Substitutions in a nanobody directed at competence protein ComEA

The target is competence protein ComEA from an unclassified Bermanella, and the sequence used may represent one domain of it. The site is the end of a helix and the loop that follows, which the binder, a nanobody (VHH), meets with its three complementarity-determining regions (CDRs). All structures and changes in binding described here are computed predictions, and none has been checked by measurement.

Target sequence: MLFTIRLKRLSLCLLATMLCSMPVLAQTDDQNDAQPSAQPASKSTQVDINTANEAQLSQLSQVGKKKAQEIIRHRELNGPFKTVEDLVKVKGIGQNTLEKNRGRLLAGQ

Starting nanobody: QVQLQESGGGLVQAGGSLRLSCAASGSTFGIVRMGWYRQAPGKQRELLASIYAGGNAKYADSVKDRFTISRDNAKNTVYLQINSLKPEDTAVYYCNSRKLEGVTTTSDYWGQGTQVTVSS

Residues are numbered sequentially along each chain, not by an antibody scheme. In the starting model, CDR2 lies against target Leu77, Asn78 and Gly79, CDR1 meets Glu76 and Leu77, and CDR3 reaches Gln69, Ile72 and Glu76. Each step modifies the running best, initially this design, and substitutions are carried forward only where stated.

1. The binder receives Val32Leu, Ala53Tyr and Thr104Ser, one in each CDR. Val32 rests on target Glu76 and Leu77, Ala53 shares a backbone hydrogen bond with Leu77, and Thr104 lies against Gln69 and Ile72. The combination is predicted to be very harmful. The variant cannot be placed reliably on the target. The larger side chains may crowd the helix, but no single substitution can be blamed.

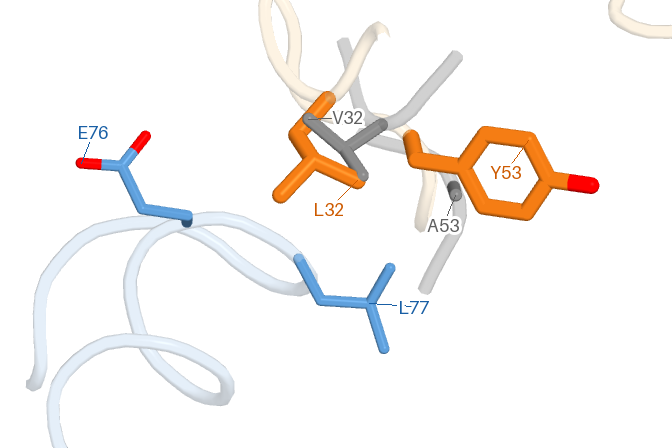
Val32Leu and Ala53Tyr near target Glu76 and Leu77, with old side chains in gray, new ones in orange and target residues in blue. Throughout, dashed lines are the polar contacts of just the one model drawn; the discussion ignores those that don't recur across predictions.

2. Tyr52Gln, Gly54Asp and Asn56Leu are made together in CDR2. Tyr52 covers target Leu77, Asn78 and Gly79, while Gly54 and Asn56 hydrogen-bond to the backbone of Leu77 and Asn78, respectively. The variant is far inferior by the score and has no dependable binding geometry. Losing an aromatic ring and a hydrogen-bonding amide at once may loosen the hold on the helix end.

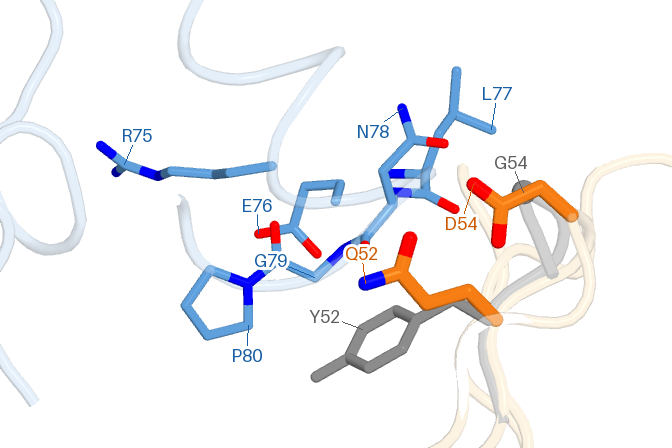
Tyr52Gln and Gly54Asp beside target residues Arg75 to Pro80.

3. Thr106Ser alters a CDR3 residue that only grazes target Glu76. The substitution is predicted to be harmful. Ser106 keeps no stable contact, and the nanobody shifts on the target. The branched side chain of threonine may help shape CDR3, although so light a contact does not establish the cause.

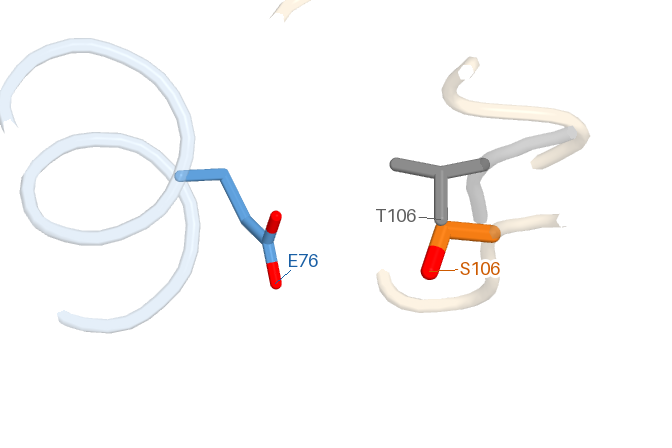
Thr106Ser with target Glu76.

4. Gly54Ser adds a small polar side chain where the CDR2 main chain hydrogen-bonds to that of target Leu77. It is predicted to be harmless but brings no clear gain, and is not kept. Ser54 preserves that bond, adds another to the Leu77 backbone and touches Asn78. The cost of removing water from the hydroxyl may offset these extra contacts.

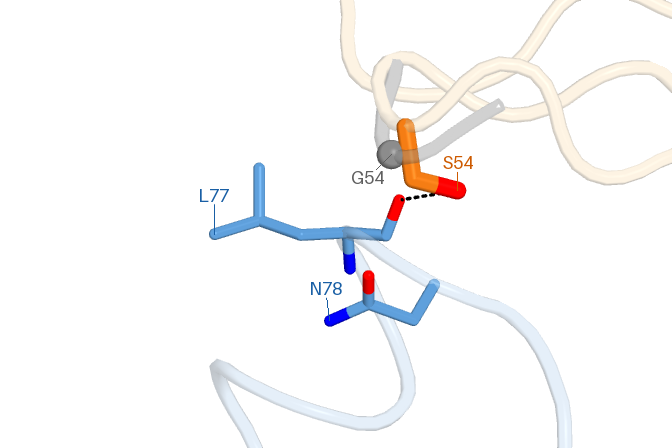
Gly54Ser with target Leu77 and Asn78.

5. This step combines Val32Thr, Gly54Tyr and Thr106Asn. Val32 contacts target Glu76 and Leu77, Gly54 bonds to the Leu77 backbone, and Thr106 brushes Glu76. The result is inferior by the score. The nanobody moves, and Thr32 retains Glu76 but loses Leu77. Tyr54 keeps the backbone bond and lies against Leu77 and Asn78, while Asn106 remains marginal. A polar group at position 32 may suit the target leucine poorly, but its effect is not isolated.

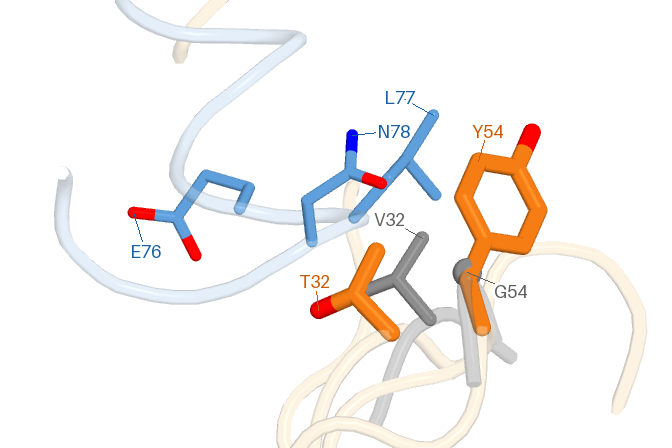
Gly54Tyr and Val32Thr with target Glu76, Leu77 and Asn78.

6. Asp108Glu lengthens an acidic CDR3 residue that has no lasting contact with the target. The variant is about level with the running best by the score and is not adopted. Glu108 also stays off the target, which probably explains why this charge-preserving change matters little.

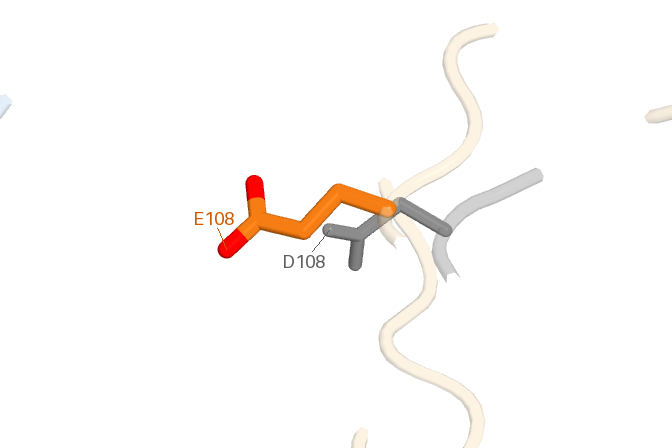
Asp108Glu, with no target residue near enough to be drawn.

7. Asn56Lys replaces the CDR2 amide that hydrogen-bonds to the backbone of target Asn78. The change is predicted to be very harmful. Lys56 bonds to the backbone of target Pro80 instead, and the nanobody is displaced: its Tyr52 leaves Leu77, and its Arg98 loses a salt bridge to Glu76. The short asparagine appears to set an alignment on which other contacts depend.

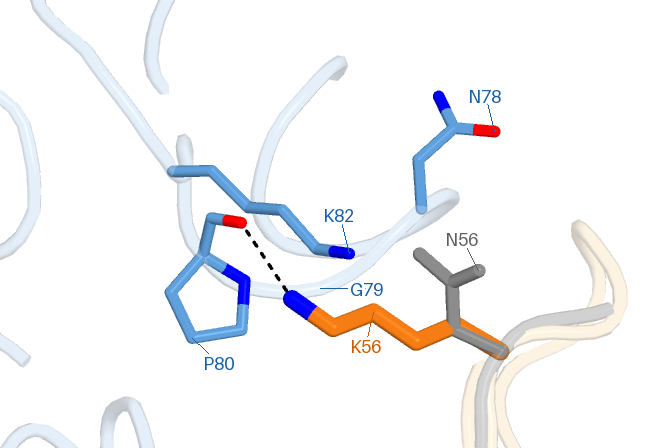
Asn56Lys with target Asn78, Gly79, Pro80 and Lys82.

8. Tyr52Lys exchanges the ring lying over target Leu77, Asn78 and Gly79 for a flexible, positively charged chain. By the score it is far inferior, and no reliable complex emerges. Lysine probably cannot supply the broad, flat surface that tyrosine presents where the helix turns into the loop.

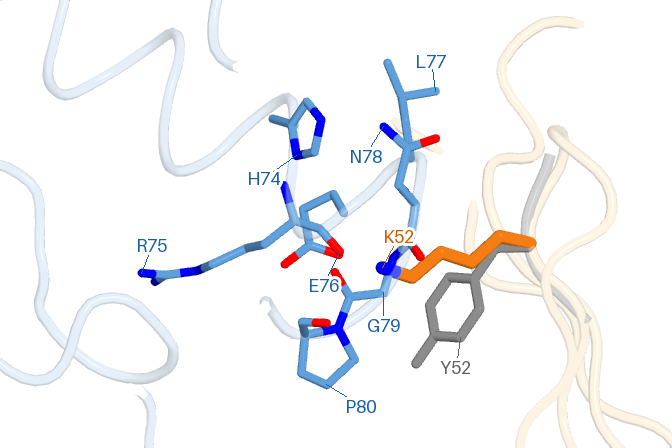
Tyr52Lys beside target residues His74 to Pro80.

9. Gly54Trp places the largest side chain at a binder position whose contact is a backbone bond to target Leu77. It is predicted to be very harmful, leaving the placement of the nanobody uncertain. Because serine and tyrosine both preserve that bond, the difficulty may lie in fitting the wide, rigid indole rather than in losing glycine.

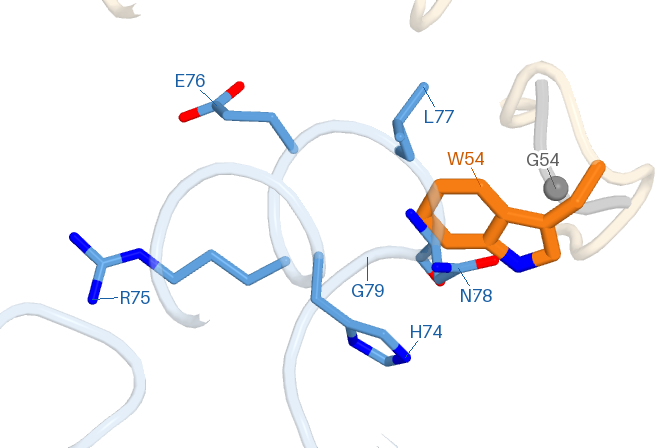
Gly54Trp beside target residues His74 to Gly79.

10. Tyr52Thr puts a short, branched alcohol in place of the ring that contacts target Leu77 through Gly79. The variant is far inferior by the score, and its orientation on the target is unresolved. Threonine has a hydroxyl too, but presumably lacks the reach to cover these residues.

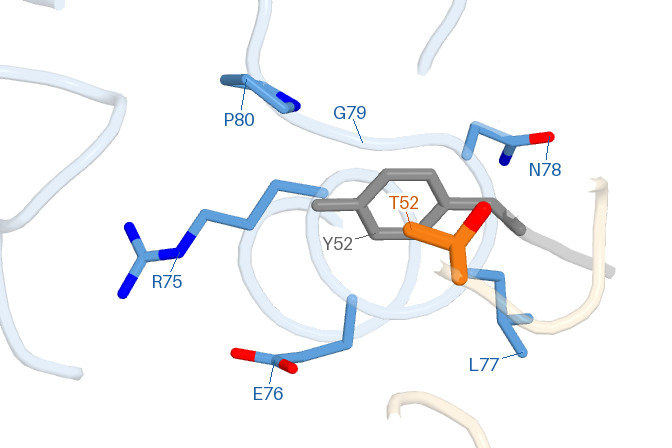
Tyr52Thr beside target residues Arg75 to Pro80.

11. Lys58Asp reverses the charge of a CDR2 residue that lightly touches target Pro80. The substitution is predicted to be helpful and joins the running best. Asp58 forms a salt bridge with target Lys82. The likely reason for the gain is that an attractive pair replaces two nearby positive charges.

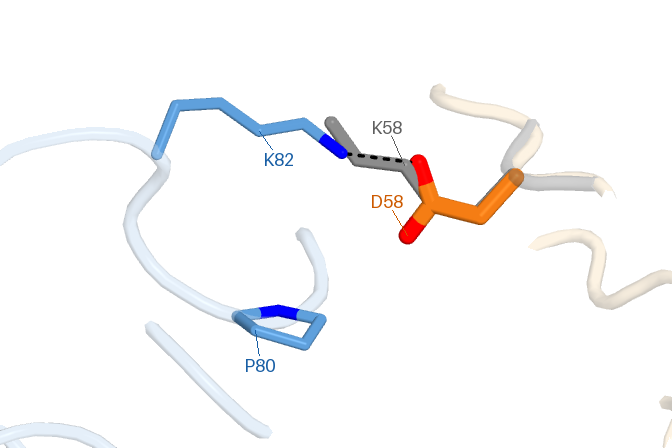
Lys58Asp with target Pro80 and Lys82.

12. Gly54Asn, Asn56Asp and Asp58Ser are applied together. The original residues bond to the backbones of target Leu77 and Asn78 and pair with Lys82, respectively. The set is predicted to be very harmful and yields no trustworthy arrangement. Serine cannot form the salt bridge, and an aspartate side chain cannot donate a hydrogen bond as asparagine does. Either loss could contribute, as could the change at position 54.

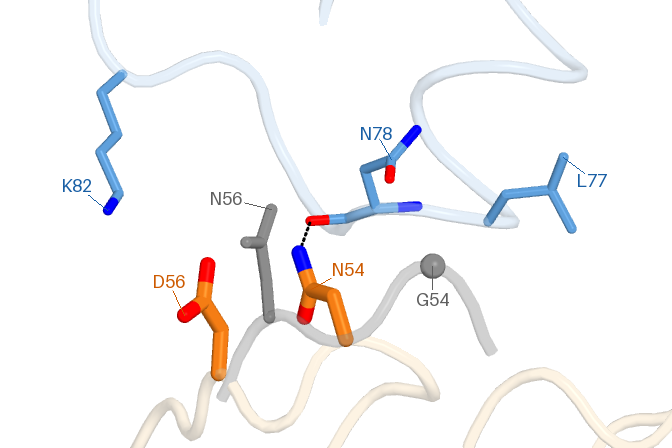
Gly54Asn and Asn56Asp with target Leu77, Asn78 and Lys82.

13. Tyr52Ser leaves a small hydroxyl side chain where the ring meets target Leu77, Asn78 and Gly79. It is far inferior to the running best by the score, with no well-defined complex. Together with the lysine and threonine variants, this suggests that the aromatic surface is what matters here.

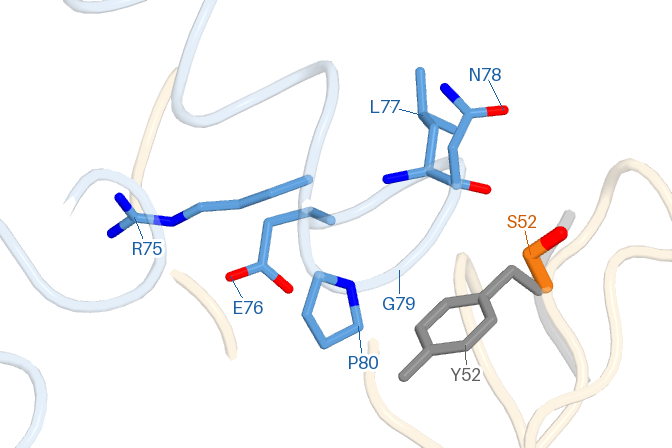
Tyr52Ser beside target residues Arg75 to Pro80.

14. Leu100Phe changes a CDR3 residue that makes no consistent target contact. The variant is superior by the score and becomes the running best, retaining Asp58. Phe100 settles against target Arg73, Glu76 and Leu77, which share one face of the helix. Its ring probably reaches nonpolar surface that leucine misses, including the carbon stems of the two charged residues.

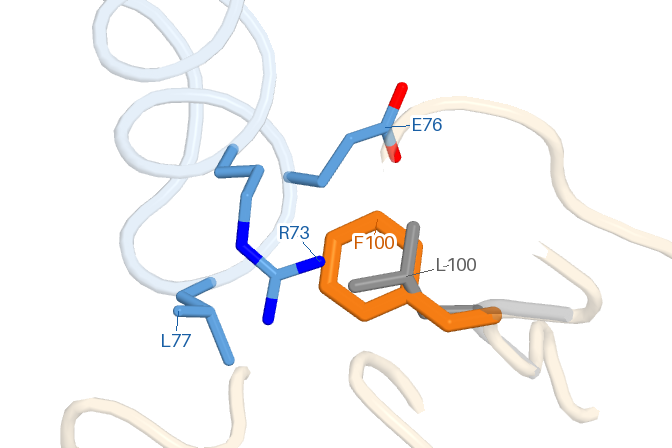
Leu100Phe with target Arg73, Glu76 and Leu77.

15. Arg98Phe substitutes an aromatic ring for the CDR3 arginine that forms a salt bridge with target Glu76. This is predicted to be very harmful, and the nanobody can no longer be positioned with confidence. Phenylalanine offers the carboxylate neither charge nor hydrogen bonds, so loss of the ion pair is the likely cause.

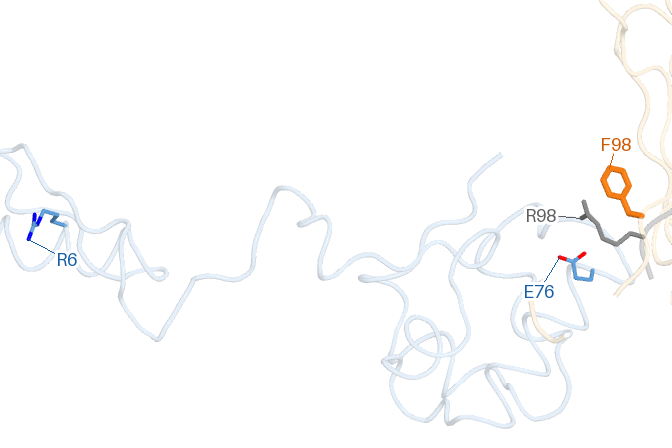
Arg98Phe with target Arg6 and Glu76.

16. Phe29Ser removes a CDR1 ring that has no persistent contact with the target. The substitution is predicted to be harmless, and the running best stays unchanged. Ser29 does not engage the target either, consistent with a position outside the interface.

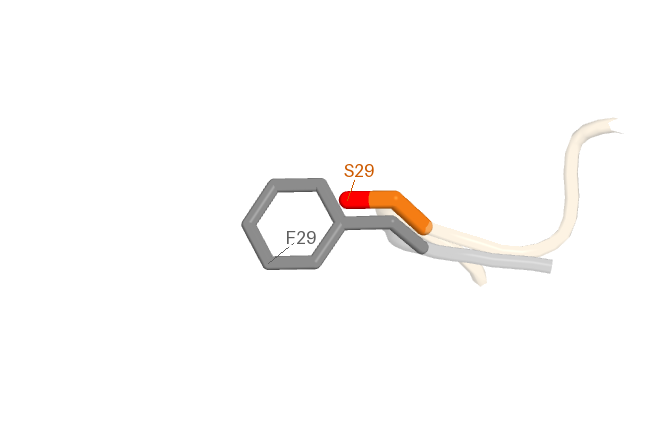
Phe29Ser, with no target residue close enough to appear.

17. Gly54Arg and Ala57Ile in CDR2 accompany Thr105His in CDR3. Of the original residues, only Gly54 holds a steady contact, its backbone bond to target Leu77. The combination is predicted to be helpful, and all three are kept. Arg54 retains the bond and lies along Leu77 and Asn78, whereas Ile57 and His105 make no stable contact. A flexible arginine may fit where tryptophan does not, but the gain cannot be assigned to it alone.

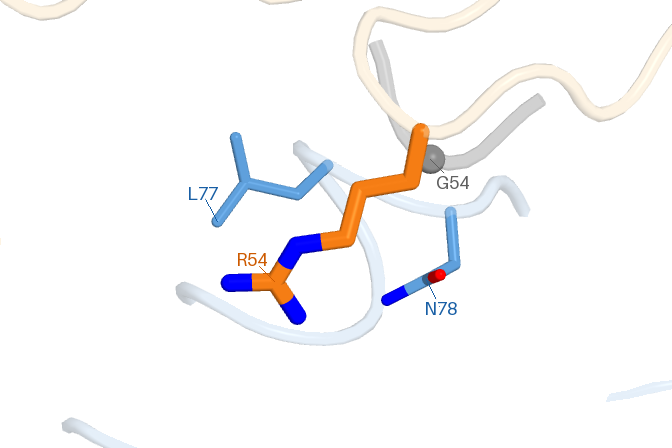
Gly54Arg with target Leu77 and Asn78.

The overall best design carries Gly54Arg, Ala57Ile, Lys58Asp, Leu100Phe and Thr105His. It is far superior to the starting nanobody by the score, and its interface is modelled with confidence.

Final nanobody: QVQLQESGGGLVQAGGSLRLSCAASGSTFGIVRMGWYRQAPGKQRELLASIYARGNIDYADSVKDRFTISRDNAKNTVYLQINSLKPEDTAVYYCNSRKFEGVTHTSDYWGQGTQVTVSS

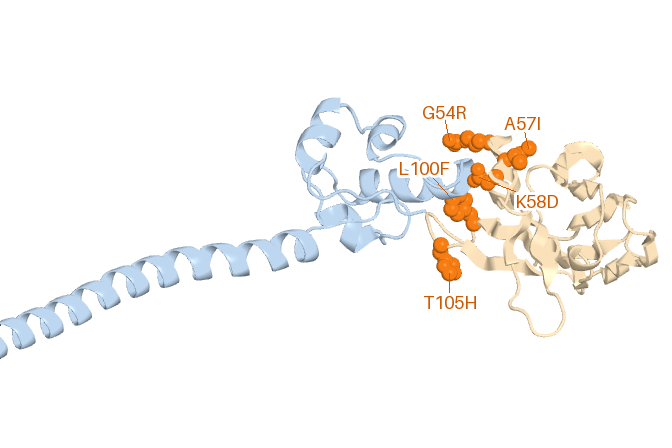
The whole final complex, with the target in pale blue, the binder in pale orange and side chains that differ from the start as orange spheres.

The predictions favor a binder that surrounds target Leu77 with nonpolar surface and pairs with a charge on either side. On the helix, this means binder Arg98 opposite Glu76 and a phenylalanine at position 100 across Arg73, Glu76 and Leu77. At the turn into the loop, it means the ring of Tyr52, the short amide of Asn56 bonded to the target Asn78 backbone, and an aspartate at position 58 facing Lys82. Binder Val32, Val103, Thr104 and Thr106 complete the contact along the helix with small, branched side chains. Position 54 bonds through its backbone and accepts serine or, alongside Ile57 and His105, arginine.

The predictions disfavor small or charged replacements for Tyr52, tryptophan at 54, lysine at 56, phenylalanine at 98 and, less strongly, serine at 106. The substitutions tried at binder positions 29 and 108, which do not engage the target, are expected to make little difference to binding.